Researcher: The target is the transcription antitermination protein NusB from Blochmanniella floridana.

Target sequence: MKSITRRFARLCALQALYAWQLSKNDYTMISNYVIKIQNIQNFNISYFLTLYIGVIHTIKELNTLMIPYLSRGLKAIDYIEYSVLLIALFELTQCCDVPYKVVINEAIELAKIFGSEKSHKFINGVLDKIITEKLYKG

Starting nanobody, numbered sequentially along the chain: EVQLQASGGGLVQAGGSLRLSCAASRSTSEILYMGWYRQAPGKQRELVASIFDNGIRYYPDSVKGRFAISRDNAENTVYLQMNSLKPEDTAVYYCNTIDELVEEFWGQGTQVTVSS

Structure prediction before any mutation:
């Protein structure tokens, strides 16, 4: 149950982050739109808000983590790939109750649903390097 | 409608401490997010601490280790403990909330002034 509602919350957060990037609008208005479209029955709105708002508030720190692993920097990254990475890095750094293998798997699934044919390989490679080089401290 | 009352600001010497509080009026909607922001003259408003209803907290590097956010769910009150204050922490501090309907509310702000 927790994993199913969190998966849907990640999907909604991706859509909201993509829309936020394109519109540069109030993130609250975009959240309301996404929630209304998704029909709020059993929607994990708390986790959705955690991801969406959490990413926006920490975006500078998340960019700092990913930039060294993006060969052409942030300007060349696809908006979907960027949003998937943002969600995954937020979960890896801020959502300690989510195992890192789950974070990677969920990011790959989002990339397969919304990204281009090769997006999931790109996402997996970037996340693997960041986890190994920056986040693993044990 | 949620109304936010921020308090606890004032004048303090560098190295000192202040504790801000922000009380939210009761609402029919559950509050899912509470945050503290600050705005110095001529600068953009920036986040200094946040807490979600699941207990996840965030602090930017500029205040990490010096500021601590906490929440009293029974009183719908969020606190910001500010230690080792520096002159660059001088700003108007605002609290905000976001409820389960994704409605955002802001307090009026409280002035914090840190003298060198």
């Amino acid at each position: 149950m927790k994993s199913i509602t969190r998966r849907f919350a990640r999907l909604c957060a991706l859509q909201a982050l993509y829309a936020w990037q394109l519109s540069k609008n109030d993130y609250t208005m975009i959240s309301n739109y996404v929630i209304k479209i998704q029909n709020i029955q059993n929607f994990n709105i708390s986790y959705f808000l955690t991801l969406y708002i959490g990413v926006i508030h920490t975006i500078k720190e998340l960019n700092t983590l990913m930039i060294p692993y993006l060969s052409r920097g942030l300007k060349a990254i696809d908006y979907i790939e960027y949003s998937v990475l943002l969600i995954a890095l937020f979960e890896l750094t801020q959502c300690c109750d989510v195992p890192y293998k789950v974070v990677i798997n969920e990011a790959i699934e989002l990339a397969k649903i919304f990204g281009s044919e090769k997006s999931h390989k790109f996402i997996n490679g970037v996340l693997d390097k960041i986890i190994t080089e920056k986040l693993y401290k044990g | 409608e949620v109304q936010l009352q921020a308090s606890g600001g004032g004048l303090v010497q560098a190295g000192g401490s202040l504790r801000l509080s922000c009380a939210a009026s009761r609402s029919t909607s559950e509050i899912l997010y509470m945050g503290w922001y600050r705005q110095a003259p001529g600068k953009q408003r920036e986040l200094v601490a946040s807490i979600f209803d699941n207990g996840i907290r965030y602090y930017p590097d500029s205040v990490k280790g010096r500021f601590a956010i906490s929440r009293d769910n029974a009183e719908n009150t969020v606190y910001l403990q500010m230690n080792s204050l520096k002159p660059e922490d001088t700003a108007v501090y605002y609290c905000n909330t976001i409820d389960e309907l994704v409605e955002e509310f802001w307090g009026q702000g409280t002035q914090v002034t840190v003298s060198s």

Modeller: All structures and binding outcomes here are computed predictions, not measurements.

Researcher: The first step makes two substitutions in the binder, F to H at position 52 in CDR2 and V to L at position 102 in CDR3. What happens?

Modeller: The pair comes out behind in the prediction. Neither it nor the starting design has a reliable placement on the target, so contacts cannot explain the difference. The starting design remains the baseline.

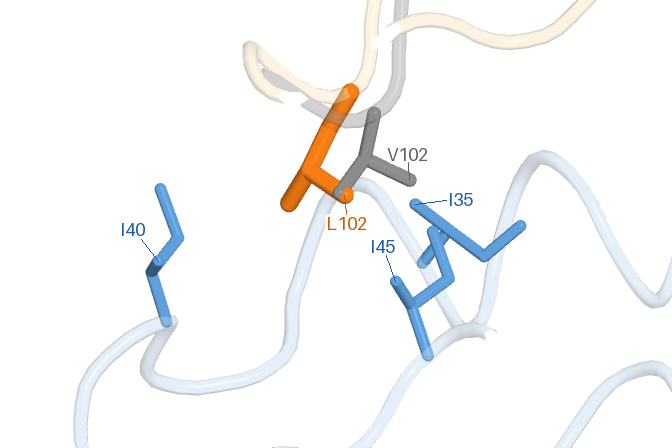
V to L at position 102 near target I35, I40 and I45, with the old binder overlaid on the new pose, the old side chain gray, the new one orange and target residues blue. Each close-up shows one of several predicted models, with close polar atoms joined by dashes; the text follows the consensus of the predictions, so the two can differ.

Researcher: What about L to Y at position 32, in CDR1?

Modeller: Predicted affinity decreases. The binder's position is uncertain with either residue, leaving no dependable contacts to compare. L32 stays.

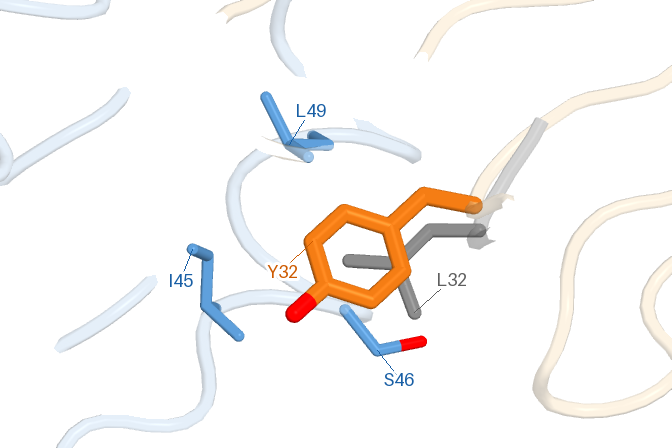
L to Y at position 32, with target I45, S46 and L49.

Researcher: And Y to E at position 33, also in CDR1?

Modeller: That is predicted to be deleterious. A negative charge replaces an aromatic ring, but with the pose still unresolved, the reason is unclear. Y33 stays.

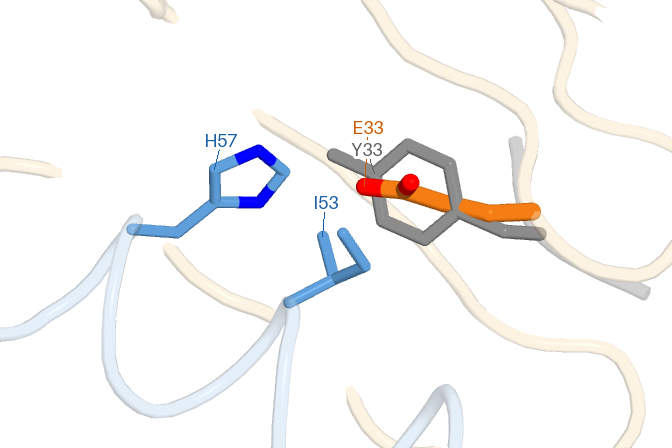
Y to E at position 33, with target I53 and H57.

Researcher: How does Y to I at position 58, in CDR2, fare?

Modeller: It comes out far ahead in the prediction and becomes the baseline. Where the binder had no settled placement, it now docks confidently, with I58 against target G54, H57, T58 and F90. Glycine has no side chain, so G54 may leave a shallow hollow that suits a compact, branched hydrophobic residue better than a tyrosine ring.

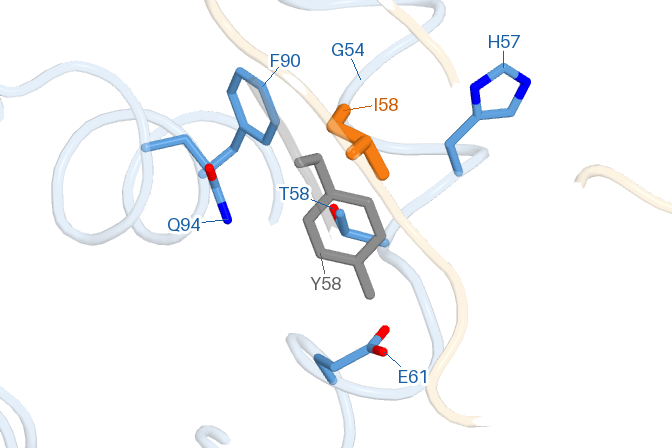
Y to I at position 58, with target G54, H57, T58, E61, F90 and Q94.

Researcher: What does I to F at position 58 do?

Modeller: The design is much less likely to bind, by the model. The isoleucine's packing around target G54 and F90 gives way to an uncertain pose. Phenylalanine lacks tyrosine's hydroxyl yet also does poorly, which suggests the ring's size or shape is the trouble. I58 stays.

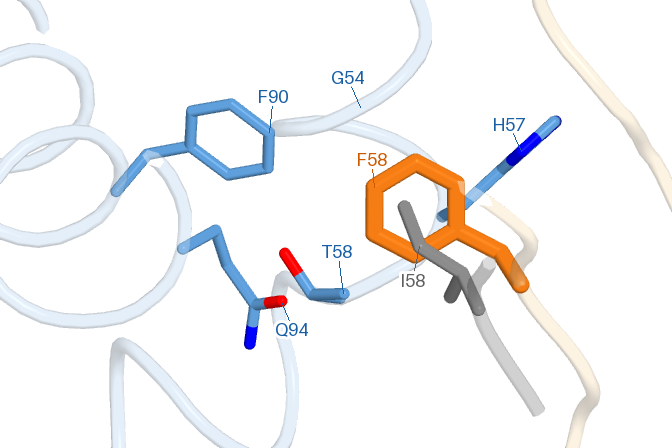
I to F at position 58, with target G54, H57, T58, F90 and Q94.

Researcher: Next is S to W at position 50, in CDR2.

Modeller: Predicted affinity decreases sharply. Binder S50 hydrogen-bonds to target H57, whereas the tryptophan version has no trustworthy docking. The large indole probably crowds a spot where a small hydroxyl fits against the helix. We keep S50.

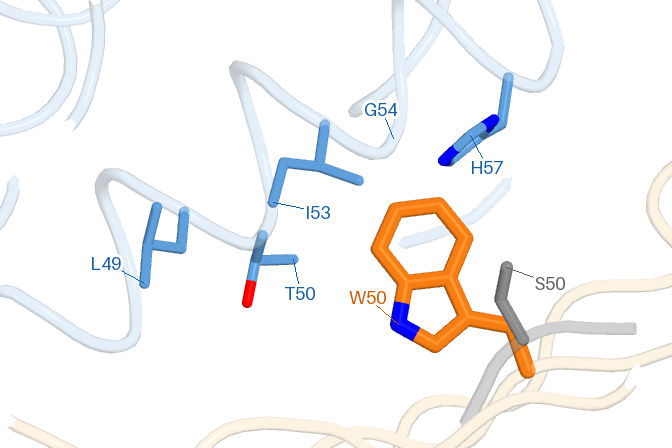
S to W at position 50, with target L49, T50, I53, G54 and H57.

Researcher: And F to L at position 52?

Modeller: This is expected to be a much weaker binder. F52 lies against target L49, T50 and I53, and with leucine the model can no longer place the nanobody reliably. Both residues are hydrophobic, so the ring's broad face may be what this stretch of helix needs. The baseline holds.

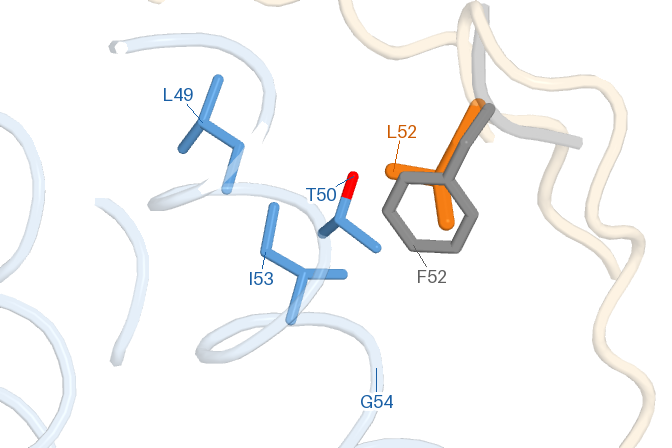
F to L at position 52, with target L49, T50, I53 and G54.

Researcher: What follows from E to D at position 104, in CDR3?

Modeller: It is predicted to be neutral. E104 rests against target T28 and hydrogen-bonds to it, while the shorter aspartate only grazes it. That contact apparently contributes little. With no gain, E104 stays.

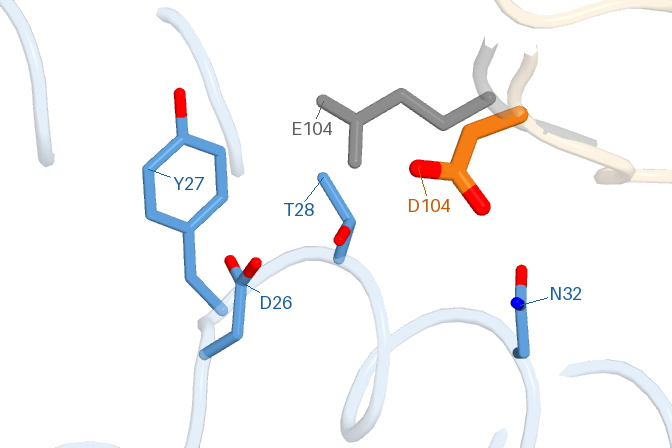
E to D at position 104, with target D26, Y27, T28 and N32.

Researcher: Now take D to T at position 53 in CDR2, together with L to R at position 101 in CDR3.

Modeller: The pair falls far behind in the prediction. T53 preserves the aspartate's hydrogen bond to target S46, and neither residue at binder position 101 makes lasting contact. However, binder N54 loses its hydrogen bond to target T50. A disturbed CDR2 loop could contribute, but neither substitution can be singled out, and both are dropped.

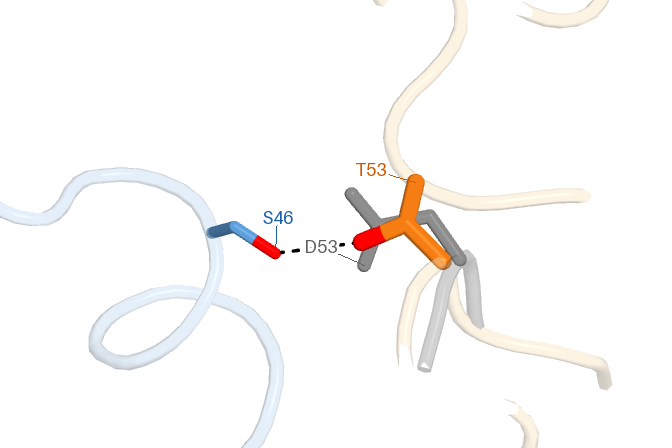
D to T at position 53, with target S46.

Researcher: How about T to D at position 28 in CDR1, together with L to Y at position 101?

Modeller: Predicted affinity increases, and both join the baseline. Binder position 28 has no persistent target contact before or after. Y101 brushes target Q38, where leucine had no stable partner. So light a touch hardly explains the gain, and the credit cannot be divided between the two.

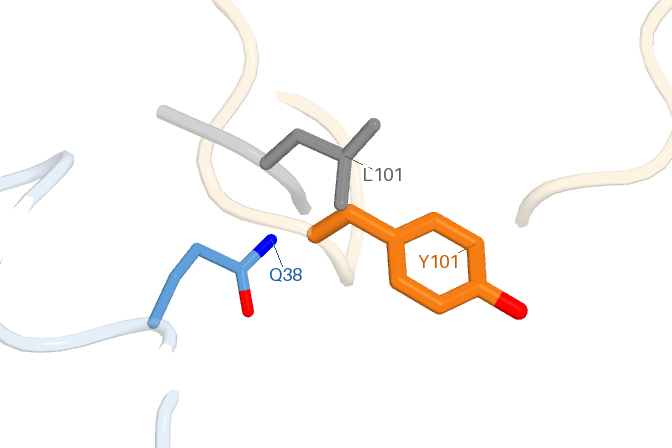
L to Y at position 101, with target Q38.

Researcher: On this baseline, what does L to Y at position 32 do?

Modeller: It comes out about level in the prediction. Tyrosine covers target I45, S46 and L49 just as leucine does, so this patch seems to accept either shape. Elsewhere, binder E104 comes close to the similarly charged target D26, which could offset any benefit. L32 is retained.

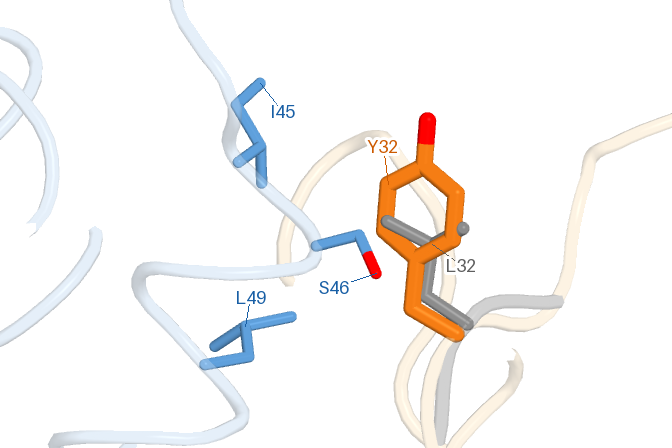
L to Y at position 32, with target I45, S46 and L49.

Researcher: What if two positions revert, with I to Y at position 58 and Y to L at position 101?

Modeller: That is predicted to be strongly deleterious. Y58 still lies against target H57 and T58, and it adds hydrogen bonds to the H57 backbone and to target E61. But it gives up the isoleucine's packing with G54 and F90. Binder K64 also loses its salt bridge to target E61, and L101 loses the light touch on Q38.

The other results at position 58 suggest that hydrogen bonds cannot replace a snug hydrophobic fit there, though this step doesn't separate the two substitutions. Neither is kept.

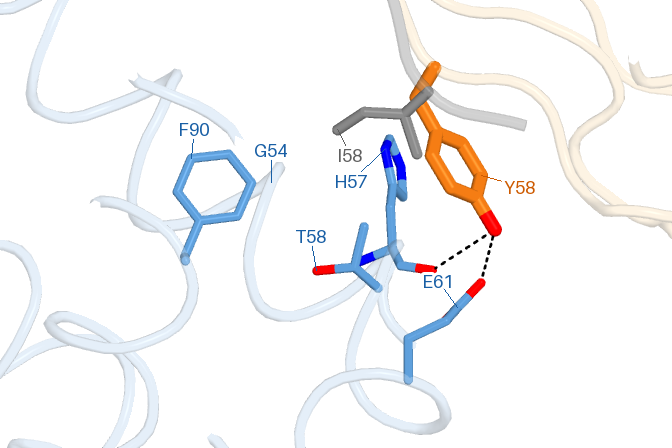
I to Y at position 58, with target G54, H57, T58, E61 and F90.

Researcher: Then comes I to S at position 56 in CDR2, with Y to T at position 101.

Modeller: By the model, this design is far less likely to bind. In the baseline, I56 skims target T50, Q94 and C95, and Y101 skims Q38. With small polar residues at both positions, the docking becomes uncertain. Either could be responsible, and the baseline is unchanged.

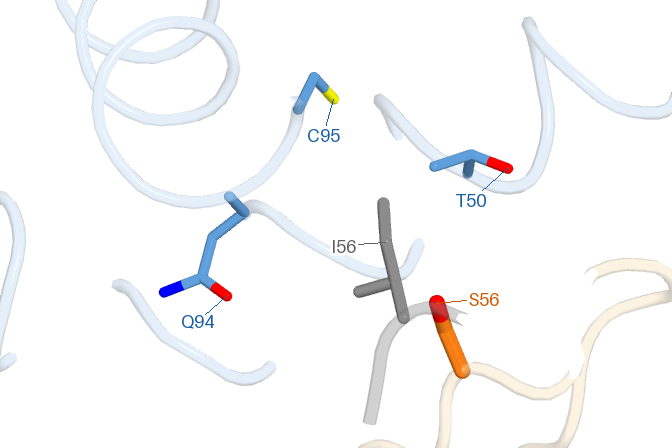
I to S at position 56, with target T50, Q94 and C95.

Researcher: How does F to L at position 52 fare on the current baseline?

Modeller: Predicted affinity again decreases steeply. This time there is a pose to read: leucine retains target T50 and I53 but misses L49. Binder L32 also loses its packing with target S46, and binder N54 its hydrogen bond to target T50. The ring may therefore help seat its neighbours as well as covering the helix. F52 stays.

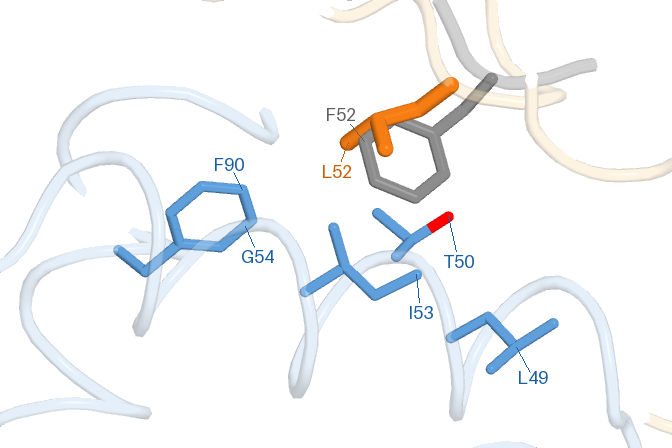
F to L at position 52, with target L49, T50, I53, G54 and F90.

Researcher: And I to S at position 56 by itself?

Modeller: It comes out far behind in the prediction, again without a dependable pose, so this substitution alone is enough to unsettle the complex. The isoleucine's faint contacts with target T50, Q94 and C95 don't account for so large an effect. Perhaps its bulk shields the interface edge or supports the shape of CDR2. We keep I56.

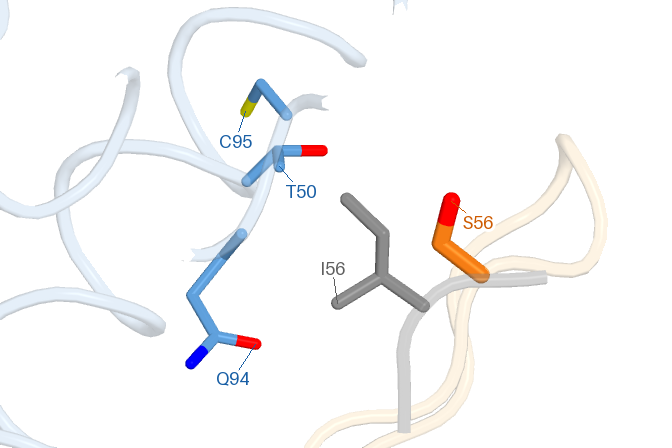
I to S at position 56, with target T50, Q94 and C95.

Researcher: What about Y to V at position 33?

Modeller: This is expected to be a stronger binder, and it becomes the baseline. Y33 lies against target I53 and H57, while valine touches only I53. CDR3 meanwhile engages more closely: binder I98 meets target I53, the E100 backbone hydrogen-bonds to target Q38, and Y101 now rests firmly on Q38. In exchange, binder L32 loses target S46, F52 loses target L49, and K64 loses its salt bridge to target E61.

A smaller side chain may let the nanobody settle differently. Glutamate's earlier setback, though on a design without a clear pose, hints that the replacement should also be nonpolar.

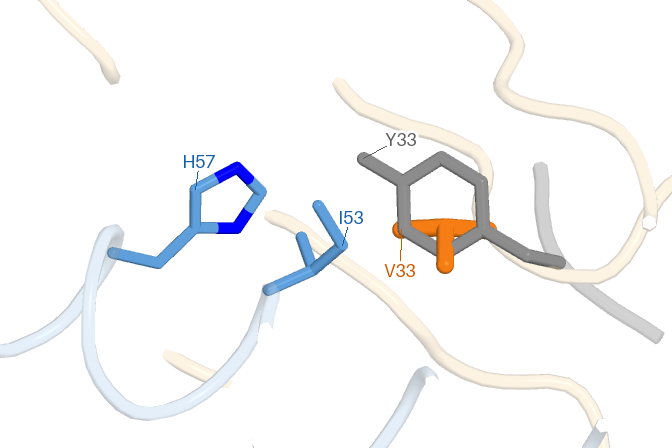
Y to V at position 33, with target I53 and H57.

Researcher: With V33 in place, what does I to F at position 58 do?

Modeller: It is predicted to be severely deleterious once more. I58 nestles among target G54, H57, T58 and F90, while F58 leaves the binder without a convincing placement. The site still appears too tight for a ring, so I58 stays.

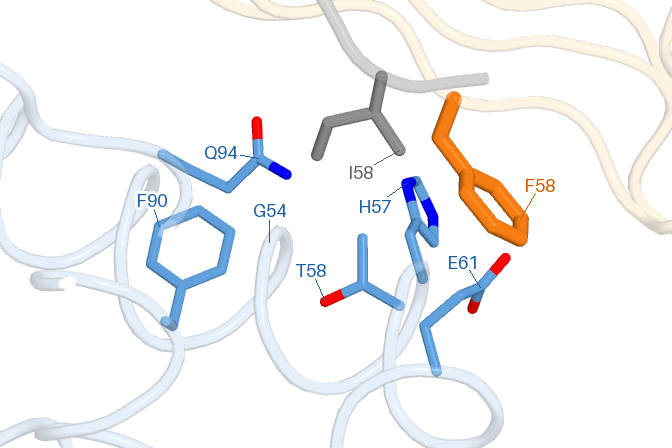
I to F at position 58, with target G54, H57, T58, E61, F90 and Q94.

Researcher: Which design is best overall?

Modeller: The current baseline, which differs from the start by carrying D28, V33, I58 and Y101. It docks confidently and comes out far ahead of the starting design in the prediction.

Its sequence is: EVQLQASGGGLVQAGGSLRLSCAASRSDSEILVMGWYRQAPGKQRELVASIFDNGIRIYPDSVKGRFAISRDNAENTVYLQMNSLKPEDTAVYYCNTIDEYVEEFWGQGTQVTVSS

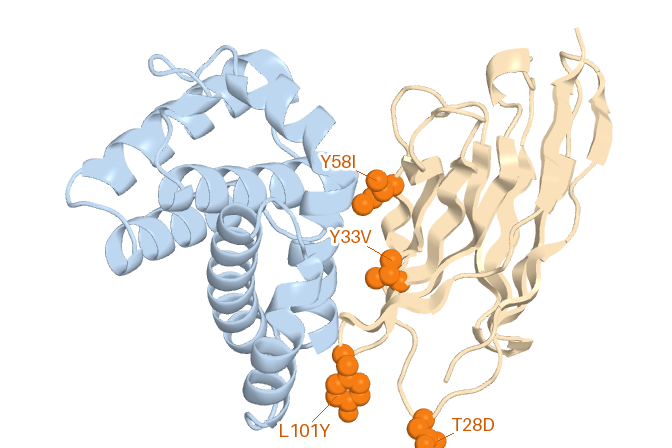
The whole final complex, with the target pale blue, the binder pale orange and the side chains that differ from the start as orange spheres.

Researcher: So what does this target want from a binder?

Modeller: The predictions favor a close fit along the target helix from S46 to T58, largely supplied by CDR2. They prefer compact, hydrophobic I58 against target G54, H57, T58 and F90, and aromatic F52 across target T50, I53 and G54. They also favor small, polar S50 bonding to target H57, hydrophobic I56 beside target Q94, and small, nonpolar V33 on target I53.

Around that core, binder D53 and N54 hydrogen-bond to target S46 and T50, while framework Y37 and L47 meet target H57. Binder L32 covers target I45 and L49. In CDR3, I98 contacts target I53, E100 and Y101 engage Q38, V102 lies against Y27 and V34, and E104 bonds to Y27. Binder positions 32 and 104 look more tolerant than the core, and binder D61 near target E61 remains an untested possible repulsion.

The predictions argue against an aromatic ring at binder position 58, a bulky residue at 50, leucine at 52, serine at 56 and, more tentatively, a negative charge at 33.